Engineer: How does a binder grip a surface of greasy side chains and exposed backbone, where it must both displace water and satisfy polar groups? That is the problem at this site on bacterial GTP-dependent dephospho-CoA kinase.

The target sequence is: MRKGEIDREGRLTLPDNLRPQLQQPMGLVLHGDMIEKSIEKNKQNFLITVGDVATKTLLDNGITPTLAIIDNKVERKPYTGLKKYRAQLAKSKKVTSGPGYISREAMQALKVRPFKGVIEVNGEEDLLALPAIAYAPLGSVVYYGQPPIAAWACGPILEGLVEIAVTDESKKNAQELLEQFL

The starting minibinder, 65 residues long, is: MSLKESLKHVIRSLKELIAFVKKAKDKGKDKDKDGAFDEEDAKEAKLYFNYLMRQYKQLLKLLNQ

Here is the predicted structure of the unmutated complex.
């Protein structure tokens, strides 16, 4: 791929050298009872979930995300954990994005106002945490799942739910990361 | 995960990060070796340190409750 060039479909492609940085969580990794406490603390905020497990976690706690980004898969297999919430998630905008890129279609969906609803992704939704942070209203909270990383060069990262407050700083960081996509 | 186990994770992982940075800097002083502590190693170490600091700061808040 030519450096700095968006492909013909208007994609933002994740460069290999950025991948290790994105494996690190962008916010506080919550475990156990801290998850419930965070959700209760933030329940009046605009809440954005990226991933089916994060979405299920809020719904299991009685909180409907303002915006949910899902793909109905966990680890590349169909995920049925959201089945009992079908009515709450039924009206979705479908986009194609990933793996390894963010589509123009997905970027545009995250610019739609009001910033709410369900985005259903054909592909992989994990990279969409970046534009979600970048485009969300200030004061929003983004949640996404952190897989465990046991054998990373610096040390382990525990599995949990990542909590990211959307501030000027976190938006700037997300925008700077997106600018490094090819 | 309990508060005690979370604190142990942070402390152990900080020791590992310090050892990683020290080992990488020692390799950089040896001109006969590839794999000197490069700019990507520094970014990765900083990100991991930030992760550990976020986890540590939240543990301190819980201890103050």
């Amino acid at each position: 791929m030519r450096k700095g060039e968006i492909d013909r479909e208007g994609r933002l492609t994740l460069p290999d050298n950025l991948r290790p940085q994105l494996q690190q969580p962008m916010g506080l990794v919550l475990h156990g009872d801290m998850i419930e406490k965070s959700i209760e603390k933030n329940k009046q905020n605009f809440l954005i979930t990226v991933g089916d497990v994060a979405t299920k976690t809020l719904l299991d706690n009685g909180i409907t995300p303002t915006l949910a980004i899902i793909d109905n898969k966990v680890e590349r297999k169909p995920y049925t954990g959201l089945k009992k919430y079908r009515a709450q998630l039924a009206k979705s905008k479908k986009v194609t994005s990933g793996p390894g890129y963010i589509s123009r279609e997905a970027m545009q969906a995250l610019k739609v106002r009001p910033f709410k609803g369900v985005i259903e992704v054909n592909g992989e939704e994990d990279l969409l945490a970046l534009p979600a942070i970048a485009y969300a209203p200030l004061g929003s909270v983004v949640y996404y799942g952190q897989p465990p990383i046991a054998a990373w060069a610096c040390g382990p990262i525990l599995e949990g739910l990542v909590e990211i407050a959307v501030t000027d700083e976190s938006k700037k960081n997300a925008q700077e990361l997106l600018e490094q996509f090819l | 995960m309990s508060l005690k186990e979370s604190l142990k994770h942070v402390i152990r992982s900080l020791k590992e990060l310090i050892a990683f940075v020290k080992k990488a800097k020692d390799k950089g002083k040896d001109k006969d070796k590839d794999g000197a502590f490069d700019e990507e190693d520094a970014k990765e170490a900083k990100l991991y340190f930030n992760y550990l600091m976020r986890q540590y700061k939240q543990l301190l808040k819980l201890l103050n409750q």

Analyst: Two binder helices lie against the target's strands and loops. All structures and effects on binding here are computed estimates, untested by experiment.

Engineer: Binder Ser6, in helix 1, has no steady contact, and Leu62, in helix 2, touches target Met34. If we make S6W/L62F, do we lose affinity?

Analyst: No, we are predicted to gain it, and both mutations carry forward. The pose shifts: Trp6 meets target His31, Met34 and Leu158, while Phe62 covers target Leu28, Leu30, Met34 and Ser38. The rings probably bury more nonpolar surface, though neither can be credited alone.

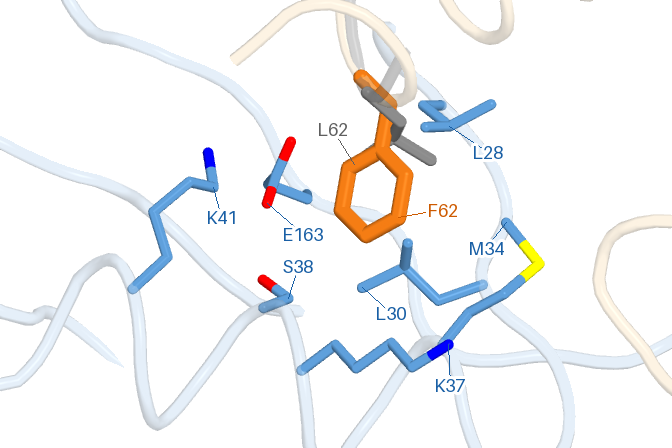
L62F, with the old binder laid onto the new pose, shows the old side chain in gray, the new in orange, and target residues including Leu28, Leu30 and Met34 in blue. Throughout, dashed lines are the polar contacts of just the one model drawn; the text counts only contacts that most of the models share.

Engineer: Binder Leu59, in helix 2, rests against target Leu28. Predict the outcome of L59W on complex formation.

Analyst: It is predicted to be strongly disfavoured compared with the best design so far, so Leu59 stays. The variant cannot be placed reliably on the target. An indole may simply be too bulky for this space.

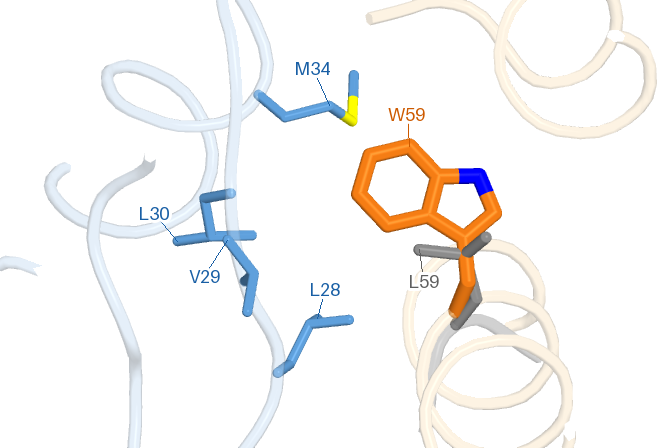
L59W is shown with target Leu28, Val29, Leu30 and Met34.

Engineer: Binder Leu17, in helix 1, grazes target Cys154, and Tyr51, in helix 2, contacts target Pro25, Trp152 and Ile157. Is binding gained or reduced with L17M/Y51I?

Analyst: Reduced, in the prediction, so neither is kept. Met17 reaches target Trp152, while Ile51 touches target Gln24 and Ile157 but leaves Pro25 and Trp152. A short branched chain may fill this space less well than a ring, although either mutation could be responsible.

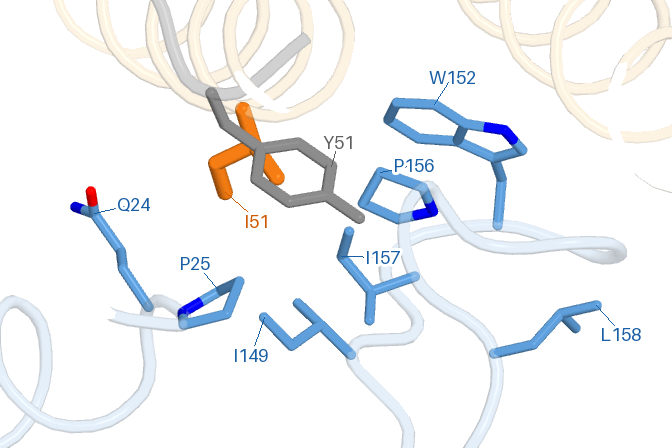
Y51I is shown with target residues including Gln24, Pro25, Trp152 and Ile157.

Engineer: Binder Phe49, in helix 2, has no steady partner on the target. If we make F49K, do we lose affinity?

Analyst: No, predicted affinity rises, and Lys49 joins the best design so far. It makes no steady contact either, and small changes elsewhere don't explain the gain. Lysine may suit this position on the binder's own surface better.

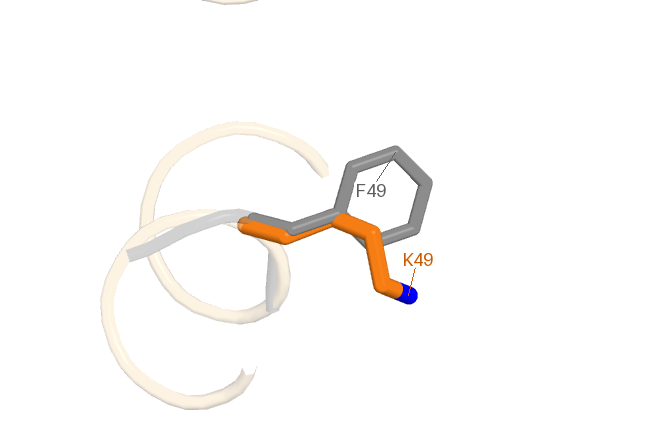
F49K is shown, with no target residue close enough to draw.

Engineer: In binder helix 2, Arg54 brushes target Gln24, and Leu59 lies against target Leu28 and Met34. Predict the outcome of R54H/L59Y.

Analyst: Complex formation is predicted to be strongly disfavoured, and the pair is dropped. His54 sits against target Gly27, while Tyr59 only skims target Leu28 and loses Met34. Together with L59W, this suggests that position 59 accommodates large rings poorly, though His54 may share the blame.

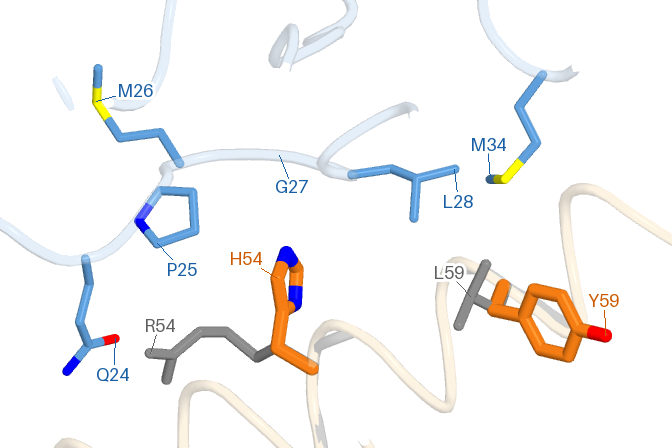
R54H/L59Y is shown with target Gln24 through Leu28, and Met34.

Engineer: Binder Trp6 hydrogen-bonds to the backbone of target Val29 and touches His31, Met34 and Leu158. Binder Lys23, also in helix 1, has no steady contact. Is binding gained or reduced with W6E/K23F?

Analyst: Modelled binding is reduced, so both are left behind. Glu6 hydrogen-bonds to target His31 but gives up the indole's packing and backbone bond, and Phe23 finds no partner. The lost nonpolar cover is a plausible cause, but the pair doesn't isolate it.

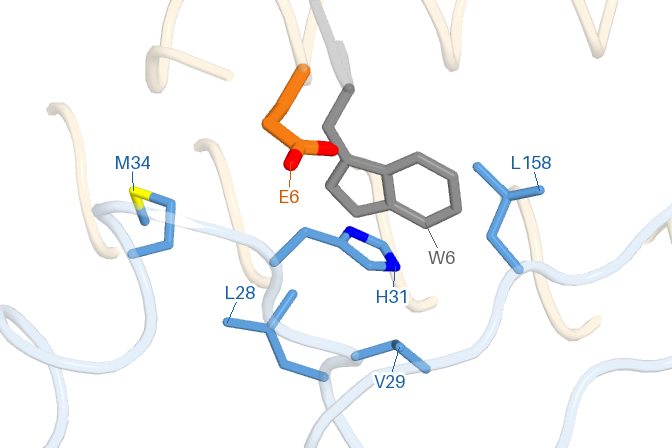
W6E is shown with target Leu28, Val29, His31, Met34 and Leu158.

Engineer: Binder Trp6 therefore keeps those contacts, while Gln58, in helix 2, touches target Leu28 and hydrogen-bonds to its backbone. If we make W6Y/Q58F, do we lose affinity?

Analyst: No, predicted affinity is about the same, and the best design so far stands. Tyr6 hydrogen-bonds to target His31 and lies against it and Leu158. Phe58 loses the backbone bond but contacts target Leu28 and Met34. Another aromatic seems tolerable at position 6, though a gain at one position could mask a loss at the other.

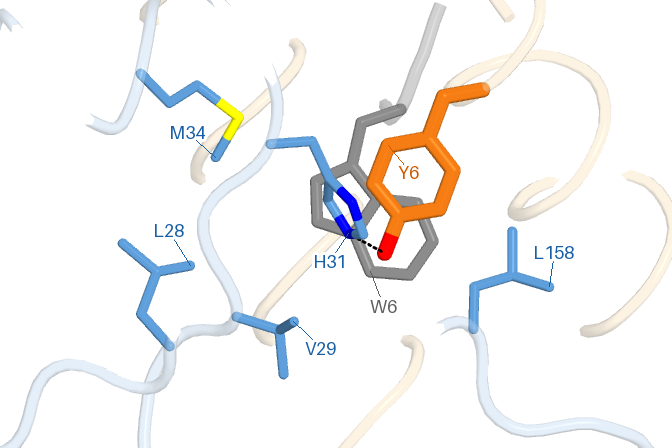
W6Y is shown with target Leu28, Val29, His31, Met34 and Leu158.

Engineer: In binder helix 2, Tyr48 lies along target Trp152, Cys154, Gly155 and Pro156, hydrogen-bonding to the Pro156 backbone. Binder Gln55 bonds to the backbone of target Gly27 and Val29 and touches Leu28 and Val29. Predict the outcome of Y48N/Q55L.

Analyst: Complex formation is expected to be strongly disfavoured, and neither mutation is kept. No dependable bound arrangement emerges. Asparagine is probably too small to cover the target loop, and leucine's side chain cannot form hydrogen bonds, but their separate costs are unknown.

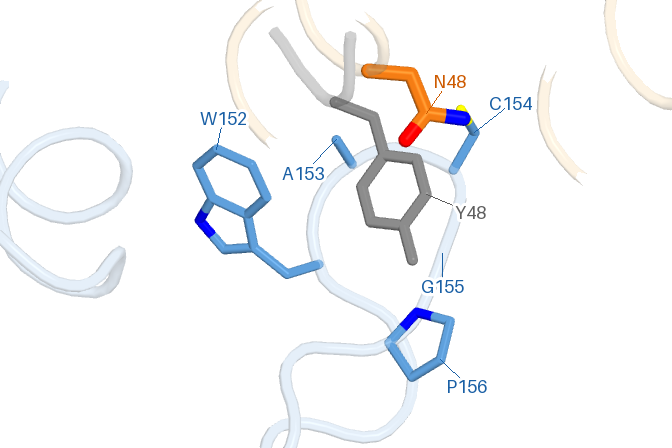
Y48N, with the variant laid onto the earlier design's pose, is shown with target Trp152 through Pro156.

Engineer: Binder Val10, in helix 1, makes no lasting contact with the target. Is binding gained or reduced with V10D?

Analyst: Greatly reduced, by prediction, so valine stays. Asp10 has no steady contact either, but binder Trp6 loses its bond to target Val29 and its contact with Leu158. Aspartate is charged and a poor helix former, so it may unsettle the helix that positions Trp6.

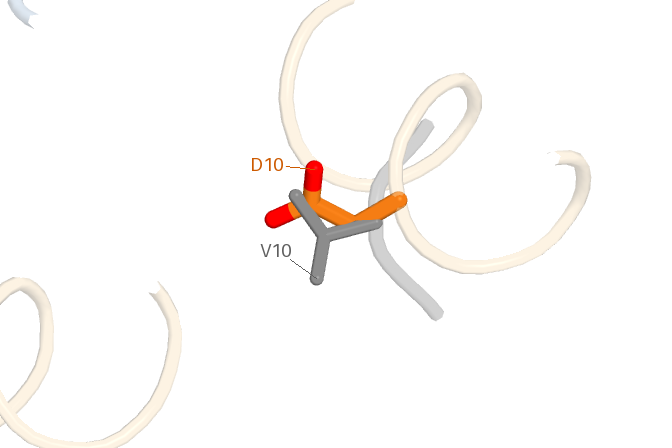
V10D is shown, with no target residue near enough to draw.

Engineer: Binder Leu3, early in helix 1, touches target Met34. If we make L3A, do we lose affinity?

Analyst: No, we are predicted to gain it, and Ala3 carries forward. It still touches target Met34, while binder Leu59 loses its own contact there. The contacts don't explain the improvement, but a long side chain seems unnecessary at position 3.

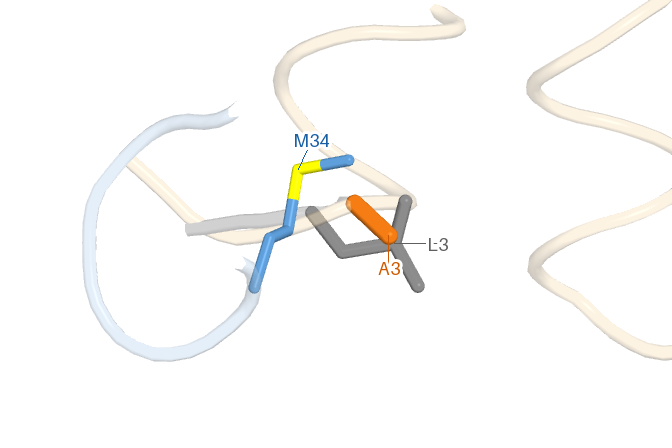
L3A is shown with target Met34.

Engineer: Binder Leu14, in helix 1, has no steady contact. Binder Tyr51 now touches target Pro25 and Ile157 and hydrogen-bonds to the Leu158 backbone. Predict the outcome of L14V/Y51F.

Analyst: Complex formation is predicted to be disfavoured, so the pair is dropped. Phe51 keeps the packing but has no hydroxyl for the backbone bond, and Val14 remains off the interface. The missing bond is a likely cost, although valine could also weaken the binder's helix.

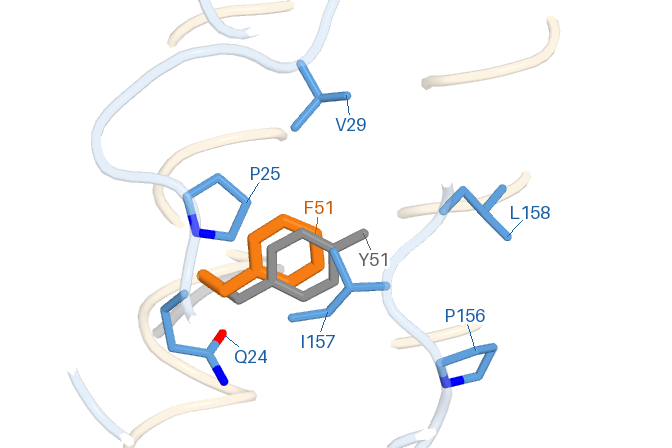
Y51F is shown with target residues including Pro25, Ile157 and Leu158.

Engineer: Binder Tyr48 contacts target Trp152 and Cys154 through Ile157, and still bonds to the Pro156 backbone. Is binding gained or reduced with Y48W?

Analyst: Predicted binding is sharply reduced, so Tyr48 stays. Trp48 reaches target Gln24, Ile149 and Ala151 but loses Cys154, Gly155 and the backbone bond. Binder Leu17 and Phe20 also lose target Cys154. The larger ring seems to disturb the fit against this loop, and its new contacts don't compensate.

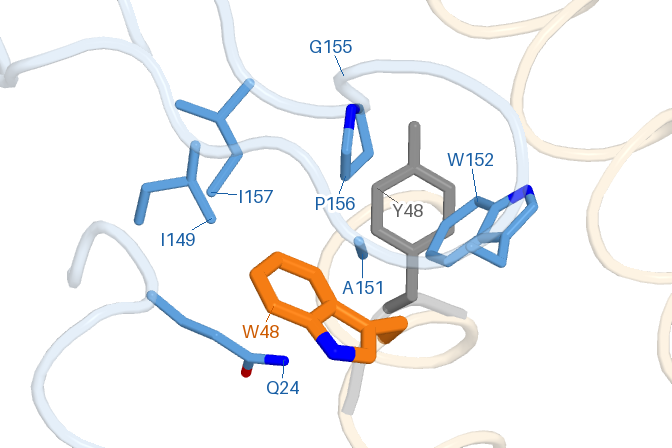
Y48W is shown with target residues including Gln24, Ile149, Trp152 and Pro156.

Engineer: Binder Asp41, in helix 2, has no steady target partner. If we make D41E, do we lose affinity?

Analyst: No, computed affinity is about the same, and Asp41 is retained. Glu41 also makes no steady contact. Keeping the charge while adding one methylene away from the interface probably changes little.

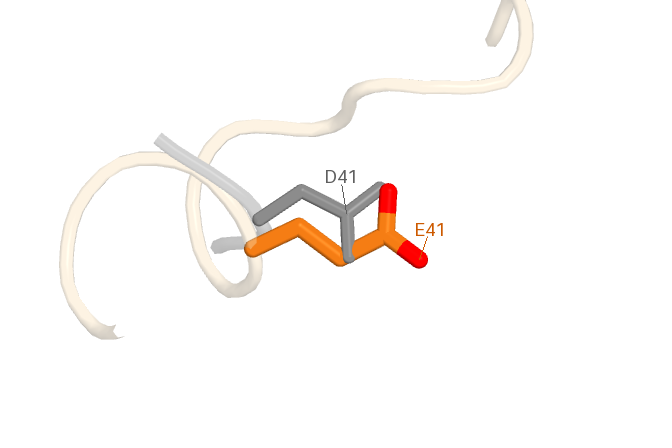
D41E is shown, with no target residue close enough to draw.

Engineer: Neither binder Lys4, in helix 1, nor Asp30, in the binder's loop, touches the target steadily. Predict the outcome of K4E/D30E.

Analyst: Complex formation is predicted to be strongly disfavoured, and neither is adopted. The variant's placement is too uncertain for contacts to explain this. The charge reversal might upset the binder's electrostatics, or the loop might depend on aspartate.

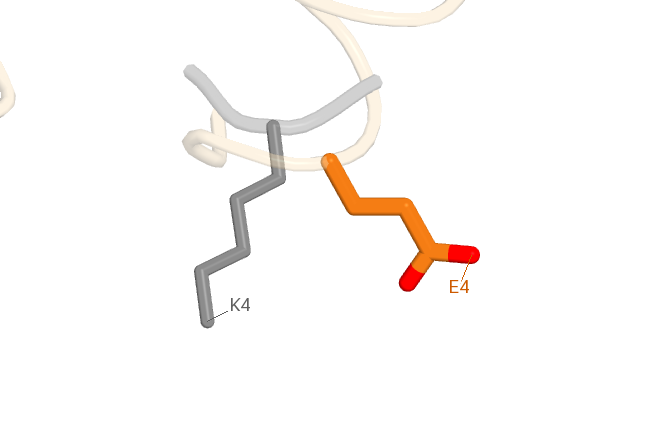
K4E is shown with the variant laid onto the earlier design's pose and no target residue near enough to draw.

Engineer: Binder Ala24, in helix 1, also lacks a steady contact. Is binding gained or reduced with A24I?

Analyst: Neither; it's essentially unchanged in the prediction, so Ala24 stays. Ile24 gains no partner. Binder Leu17 loses target Cys154, and binder Glu44 loses its bond to the backbone of target Ala153, which suggests that those contacts contribute little.

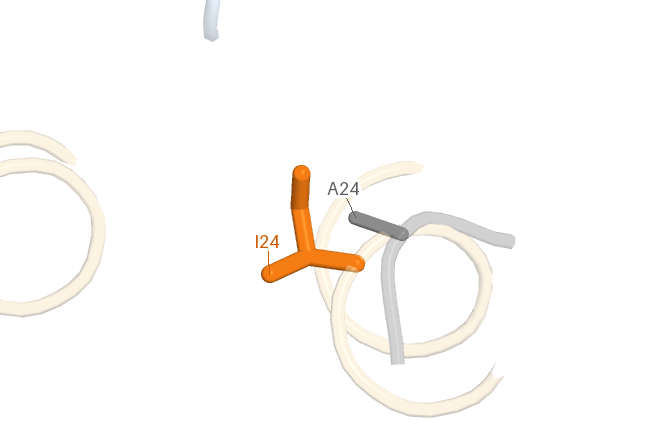
A24I is shown, with no target residue close enough to draw.

Engineer: Binder Ala3 sits against target Met34. If we make A3S, do we lose affinity?

Analyst: No, affinity is expected to be roughly kept, and Ala3 remains. Ser3 touches target Met34 too. Given the earlier gain on replacing leucine, small size may matter more here than polarity.

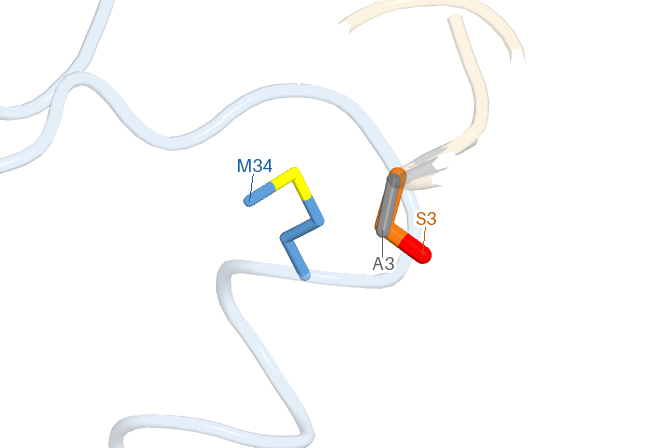
A3S is shown with target Met34.

Engineer: Which design is best overall?

Analyst: The one carrying L3A/S6W/F49K/L62F. It is predicted to bind far better than the starting design, and its interface is modelled with confidence.

Its sequence is: MSAKEWLKHVIRSLKELIAFVKKAKDKGKDKDKDGAFDEEDAKEAKLYKNYLMRQYKQLLKFLNQ

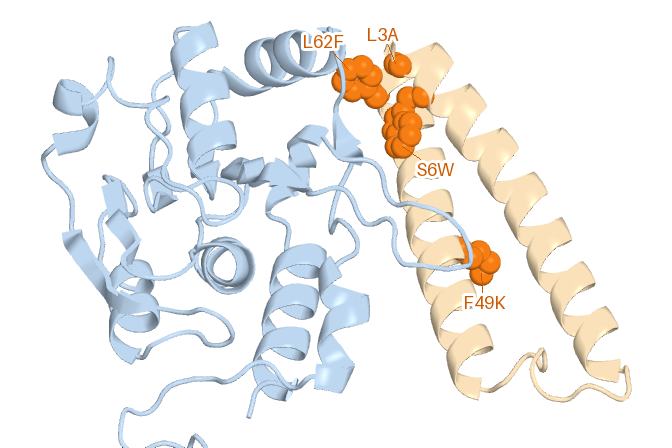
The whole final complex is shown with the target in pale blue, the binder in pale orange, and the side chains changed by L3A/S6W/F49K/L62F as orange spheres.

Engineer: What does this target want from a binder?

Analyst: The predictions favour nonpolar packing combined with hydrogen bonds to the target's backbone. On binder helix 2, that means tyrosine at 48 for the target loop around Pro156, and probably tyrosine at 51 for the backbone of target Leu158. Binder Arg54, Gln55 and Gln58 supply hydrogen bonds along the target backbone between Pro25 and Val29, though their individual worth is unresolved. Around target Leu28, His31 and Met34, the favoured binder has aromatics at 6 and 62, leucine at 59 and a small residue at 3. Away from the interface, lysine is preferred to phenylalanine at 49.

The predictions argue against tryptophan at binder position 48, large rings at 59 and aspartate at 10. Less certainly, because the mutations come in pairs, they also disfavour glutamate at 6, removing the hydrogen-bonding groups at 51 and 55, and either half of K4E/D30E. Even a residue with no steady target contact can matter greatly, probably by holding the binding helices in shape.